# A minibinder against an archease domain-containing protein

Target, an archease domain-containing protein from Bacillota: MSMAKGFLVVDHVADVRIKAWGEGFADVFSQVAKGMWSVMFGEAQIPAIDRWHIEVTGIDMEDLLIAFLNEQLVLFDTDGLVMAHIEELTIEAGPDGEELRLEAVLCGAPVSQVDANINVQIKAATFHGLELTPTEAWVTFDV

Starting binder, 70 residues: MSPDERLMRLAGAGPKGQERKRETRATMDAMDNAIQALKEIGGEEAQVAIEILHVLQRLYPRIRAAEAAQ

Computed backbone of the complex, before any changes:
């Protein structure tokens, strides 16, 4: 029972990785977004008092997902918008099929109306370790 | 073929689409690599630079979208 030598791996704040699943890309995207906001605000009740639109484009489905998540983080940074849920989300090919277009309606509130402190501030959604199918995603976020 | 499988098949398929895909990935990866290198260095100045890079990561999709619209 001697502990004359040893080491301890001490957890540090590191990237967050989220697994999400559903039936189709719209579900998967919605669940990744819910996961991202859950990391930031935990089990806090976010009032659904405002609605806003997101429109993003991407070259492929992975690019589109990252654009969608980062757009939400931009809106949080600039406008203080905190998502409670997604009311609509559609993905379509653009006119020439050269890009994808996502439109969504998010519901939530200004952070000033959220009766909770932020748990973890997510800084960006990244391509690191990104995995995406019509039924599942793994996304890594910088914190 | 499901609607989702159709979307995957159509998007980014041509030579120009593949080129834009590579550019986007390379740029985002370069920012992430810079962040990791700055984390290894540490210190207050490195942390400020990391914060700037995070802002750029979040905005990059908008920058690409605006370029495509020109």
């Amino acid at each position: 029972m001697s502990m004359a030598k040893g080491f301890l791996v001490v957890d540090h704040v590191a990237d967050v990785r989220i697994k999400a699943w559903g039936e189709g890309f719209a579900d998967v995207f919605s669940q990744v977004a819910k996961g991202m906001w859950s990391v930031m605000f935990g089990e806090a009740q976010i009032p659904a008092i405002d609605r806003w639109h997101i429109e993003v484009t991407g070259i492929d489905m992975e690019d589109l997902l990252i654009a969608f998540l980062n757009e939400q983080l931009v809106l949080f940074d600039t406008d203080g918008l905190v998502m409670a849920h997604i009311e609509e989300l559609t993905i379509e090919a653009g006119p020439d099929g050269e890009e994808l277009r996502l439109e969504a309606v998010l519901c939530g509130a200004p952070v000033s109306q959220v009766d909770a402190n932020i748990n973890v501030q997510i800084k960006a959604a990244t391509f690191h370790g990104l995995e995406l199918t019509p039924t599942e995603a793994w996304v890594t976020f910088d914190v | 073929m499901s609607p989702d499988e159709r979307l995957m098949r159509l998007a980014g398929a041509g030579p120009k689409g593949q080129e834009r895909k590579r550019e986007t990935r390379a740029t985002m990866d370069a920012m992430d690599n810079a962040i990791q290198a700055l984390k290894e260095i540490g210190g207050e100045e490195a942390q400020v630079a990391i914060e700037i890079l995070h802002v750029l990561q979040r905005l990059y999709p908008r920058i690409r979208a605006a370029e495509a619209a020109q």

## The site

Binder helix 1 lay against target F25, I91, L100 and P134. Helix 2 ran past target I59, D60 and F127, and helix 3 reached target K123, A124 and the acidic E71 and D77. All structures and binding outcomes here came from computation, not from measurement.

## Contacts along the three helices

In trial 1, the binder mutation A65S was predicted to leave affinity about unchanged. The helix 3 alanine had only grazed target T57, and serine hydrogen-bonded to it. Such a bond may do little more than replace one to water. The mutation was not kept.

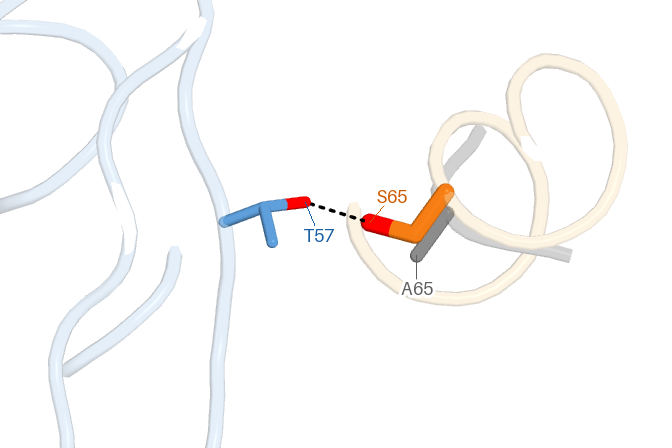
Binder A65S beside target T57, with the old side chain gray, the new one orange and the target blue. Each close-up shows one of several predicted models, with close polar atoms joined by dashes; the description keeps to bonds found in a majority of the models.

Trial 2 evaluated G17N with D29E, both in helix 2, and the computed call was neutral. Binder N17 rested on target I59, which glycine had scarcely reached, and hydrogen-bonded to the backbone of target E98. Binder E29 lost the aspartate's faint contact with target F127, and binder L7 left target L100. Gains and losses may have cancelled, and neither mutation was kept.

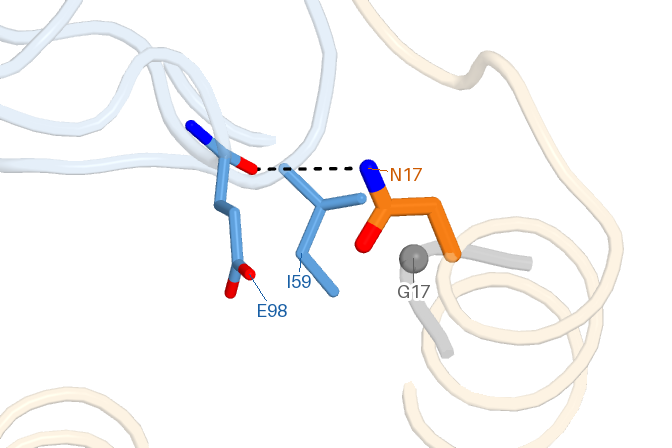
Binder G17N with target I59 and E98.

Trial 3 set R62Q against the best design so far, still the starting binder, and the predicted advantage went to the starting binder. Binder R62, in helix 3, had formed a salt bridge with target E71, which neutral glutamine cannot do. The variant could not be placed reliably on the target, so its contacts were unknown.

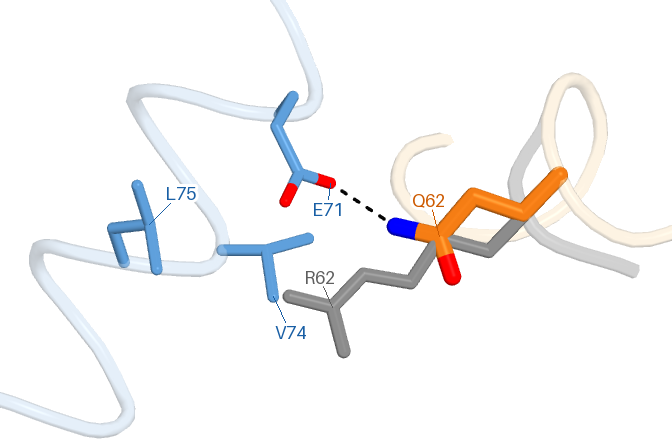
Binder R62Q with target E71, V74 and L75.

In trial 4, the Q57F variant was modelled as binding more weakly. This helix 3 position traded packing against target A124 for packing against target T126. Binder Q36, K39 and H54 gained polar contacts with target D142, so the contacts did not readily explain the loss.

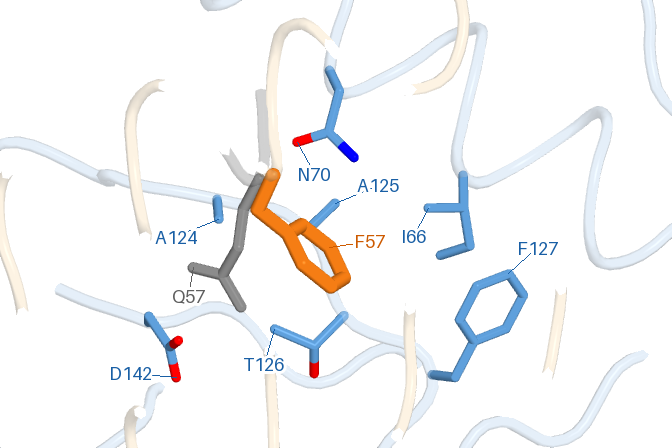
Binder Q57F with target residues including A124, T126 and D142.

Trial 5 combined D4S and R58E, giving a far looser predicted binder with no dependable placement. Binder D4, in helix 1, had hydrogen-bonded to the backbone of target F25 and lain against F25 and P134. Binder R58, in helix 3, had packed against target L73, K123 and A124, bonded to the K123 backbone and paired with D77. Glutamate would plausibly repel target D77, but neither mutation was tested alone.

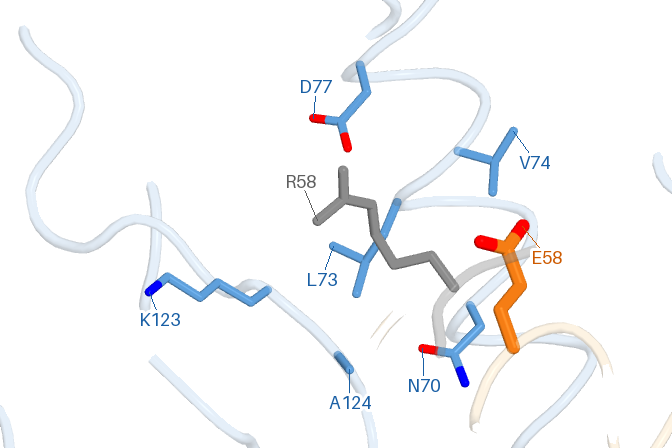
Binder R58E with target residues including L73, D77, K123 and A124.

## Helix 2 and the middle of helix 3

Trial 6 introduced K21I and D32Y in helix 2, and the predicted effect on binding was an improvement. Binder I21 gave up the lysine's salt bridge with target D60 but packed against both I59 and D60. Binder D32 had sat near the like-charged target D142, whereas tyrosine lay against target T126, H128 and D142 and hydrogen-bonded to D15. Binder Q57 also gained a hydrogen bond to target D142. Relieved repulsion and added packing probably helped, though the credit could not be divided. Both mutations were carried forward.

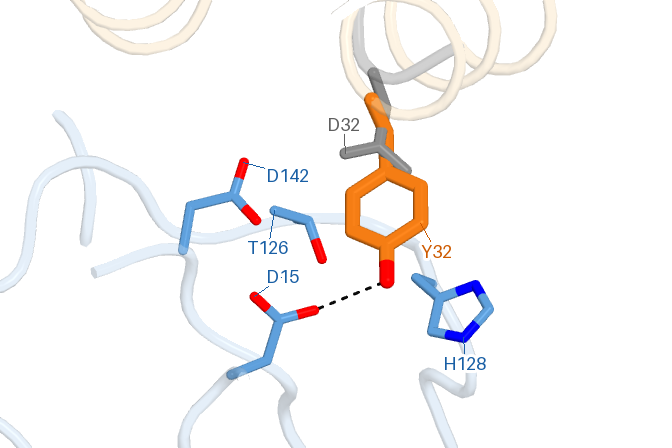
Binder D32Y with target D15, T126, H128 and D142.

In trial 7, R62Y reduced predicted affinity relative to this new best design. Tyrosine touched and hydrogen-bonded to target E71, but that apparently did not replace the arginine's salt bridge.

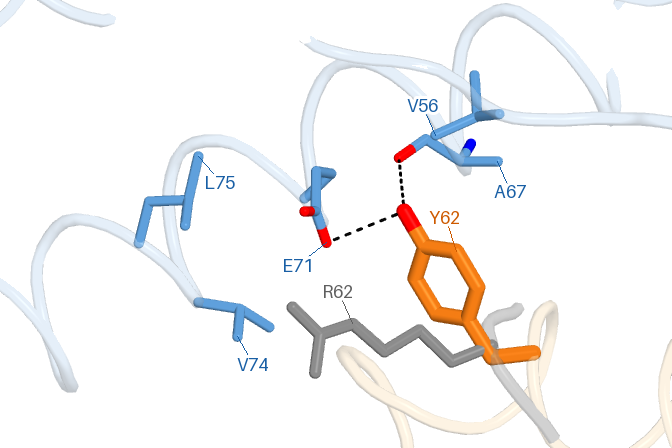
Binder R62Y with target residues including A67 and E71.

Trial 8 evaluated R62N, and the computed call was unfavorable. The shorter asparagine bonded to the backbone of target A67 instead of pairing with E71. Glutamine, tyrosine and asparagine had now all fallen short, suggesting that the positive charge mattered here.

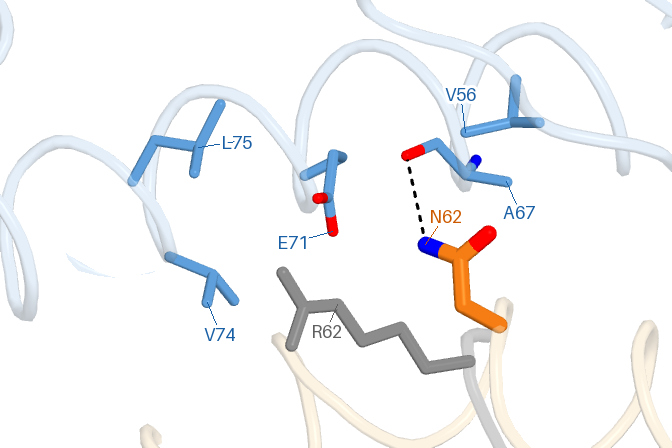
Binder R62N with target residues including A67 and E71.

Trial 9 compared T24W plus Q57K with the best design so far, which held a large predicted advantage. In helix 2, binder T24 had rested on target F127, whereas tryptophan lay on I59. Binder K57 stayed against target A124 and turned the hydrogen bond with D142 into a salt bridge. Meanwhile, binder Y32 lost its packing on target D142, and binder R58 shifted from target K123 toward N70 and V74. The pair may have disturbed how the helices sat.

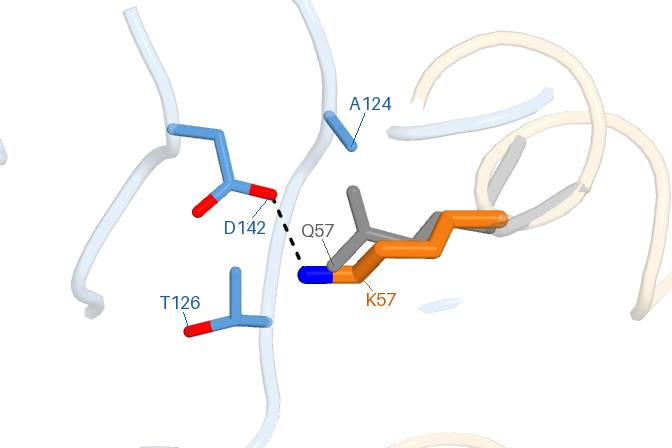
Binder Q57K with target A124, T126 and D142.

## Helix 1 and the end of helix 3

In trial 10, the variant with P3R and A68R was modelled as binding more strongly. Binder P3 had made no lasting contact, while arginine hydrogen-bonded to the backbone of target I91. Binder A68 had only brushed target E99. Its replacement formed a salt bridge there, bonded to the side chain and backbone of target T57, and lay along G58 and I59. Long side chains seemed to reach partners that short ones had missed. Both were kept, with their separate contributions unresolved.

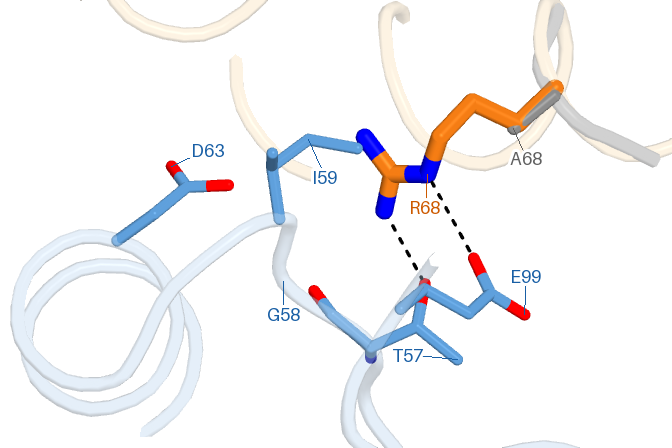
Binder A68R with target residues including T57, G58, I59 and E99.

Trial 11 tested M8W alone, and the result was a tighter predicted binder than the best design so far. Tryptophan in helix 1 retained the methionine's packing against target F25 and P134 and added T133. Its broad, rigid ring probably covered this largely nonpolar patch more fully. The mutation was carried forward.

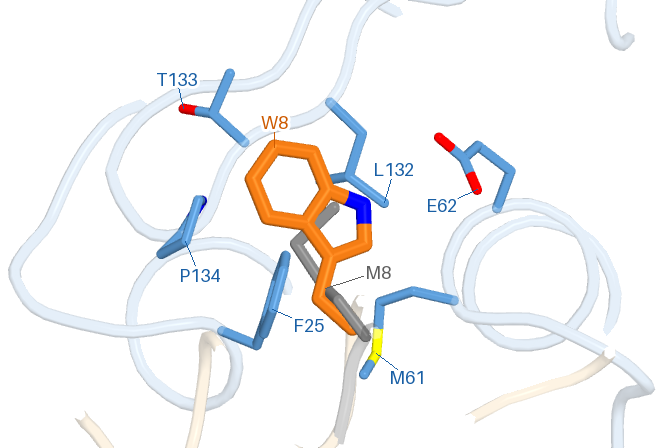
Binder M8W with target residues including F25, T133 and P134.

## Helix 2 and the rim of helix 3

Trial 12 introduced T24R, and predicted binding was reduced. Arginine left target F127, lay on I59 and formed a salt bridge with D63. Binder R58 lost its packing on target K123 and A124, and binder R68 its bond to the target T57 backbone. As with tryptophan, a large side chain here may have displaced contacts elsewhere.

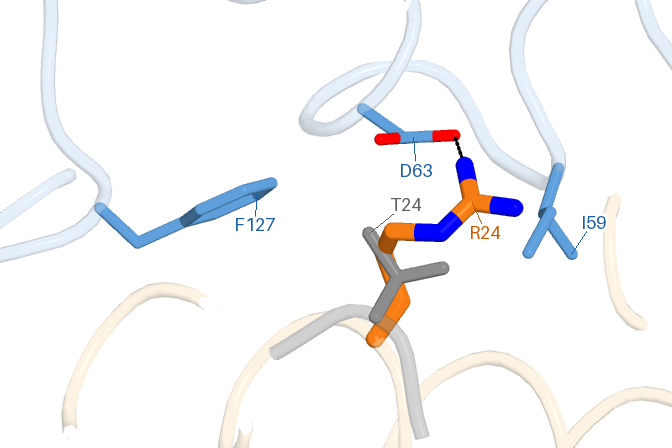
Binder T24R with target I59, D63 and F127.

In trial 13, T24R together with A69L lowered predicted affinity. Binder R24 again paired with target D63, and binder R58 and R68 suffered the same losses. Binder position 69 had no stable target contact as alanine or leucine, and the leucine offered no evident rescue.

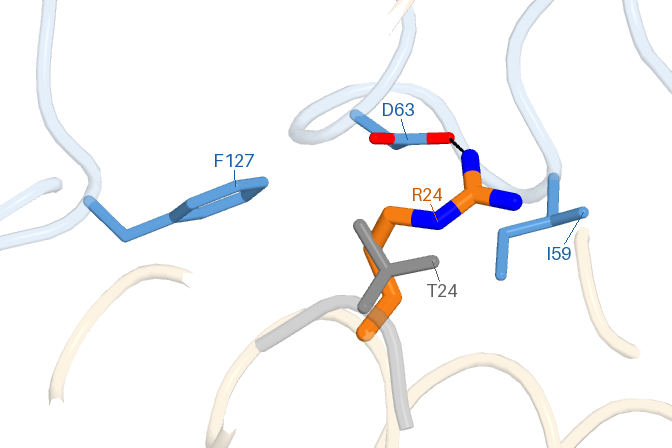
Binder T24R, in the variant also carrying A69L, with target I59, D63 and F127.

Trial 14 evaluated D29E with A65S, and the computed call was unfavorable. Binder E29 exchanged a marginal contact with target F127 for packing and a backbone hydrogen bond at H128. Binder S65 bonded to target T57 again, while binder R68 left T57 and I59 and paired with target D96 and E98. Both mutations had appeared in neutral trials before R68 was present, so serine may now have competed with it for target T57.

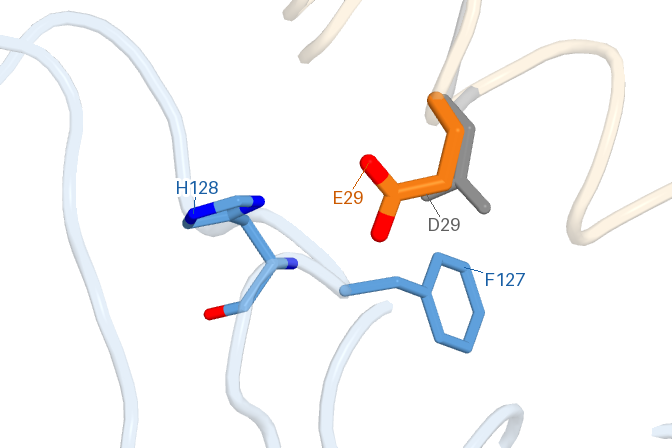
Binder D29E with target F127 and H128.

Trial 15 compared I63K with the best design so far, and the prediction went against the variant. Neither side chain held a contact with the target. Binder R64 gained a salt bridge with target D63, but binder R68 lost target I59 and the T57 backbone. The effect was presumably indirect, perhaps through the positioning of helix 3.

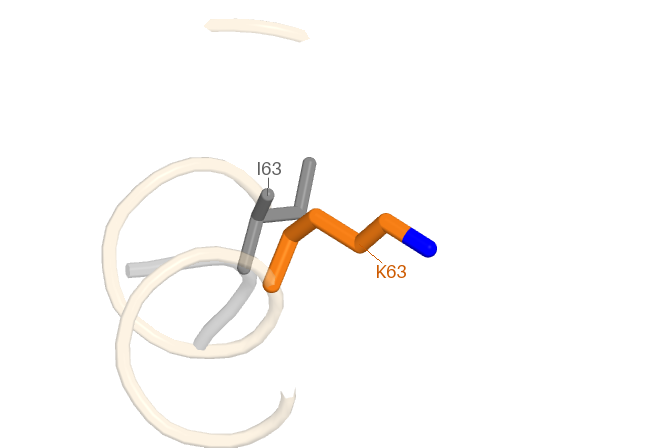
Binder I63K, with no target residue close enough to be drawn.

In trial 16, the variant with M28Q and I63K was modelled as binding far more weakly. Binder Q28 still touched target F127, and K63 still had no partner. Binder Q57 lost its bond to target D142, which binder Q36 and K39 now engaged, and binder R68 lost its bonds to target T57. The drop exceeded that of I63K alone, suggesting that polar glutamine suited the aromatic ring less well than methionine did.

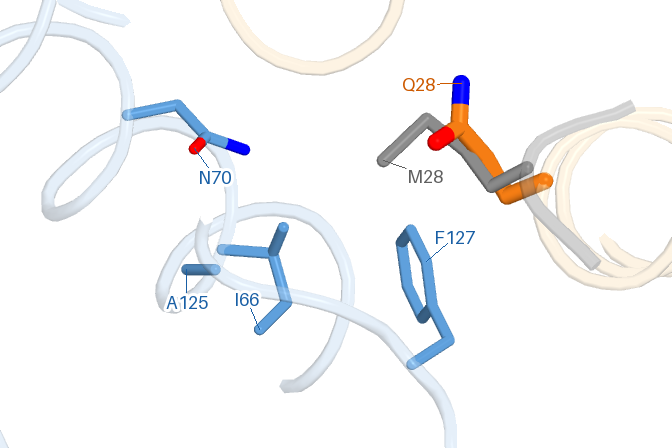
Binder M28Q with target residues including A125 and F127.

## The final interface

The best design overall came from trial 11 and carried P3R, M8W, K21I, D32Y and A68R. It was predicted to bind far better than the start, with a confidently modelled interface.

Final binder: MSRDERLWRLAGAGPKGQERIRETRATMDAMYNAIQALKEIGGEEAQVAIEILHVLQRLYPRIRAAERAQ

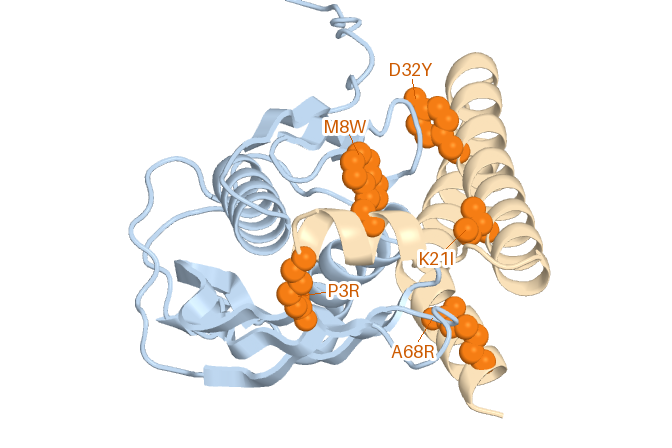
The final complex, with the target pale blue, the binder pale orange and the side chains that differ from the start as orange spheres.

## What the target wants

The predictions favored a large aromatic at binder position 8, over target F25 and P134, and arginine at binder 62, opposite target E71. They also favored two pairs, each tested only together: isoleucine at binder 21 with tyrosine at 32, and arginines at binder 3 and 68. Worth retaining were binder T24 and M28 against target F127, Q57 beside target A124 and D142, the noncontacting I63, and, on joint evidence, D4 and R58.

The predictions argued against neutral replacements at binder 62, bulky side chains at 24 and, less certainly, acids facing target D77 or D142. An extra hydrogen bond or salt bridge was no guarantee of better predicted binding, especially when binder R58 or R68 lost its established partners.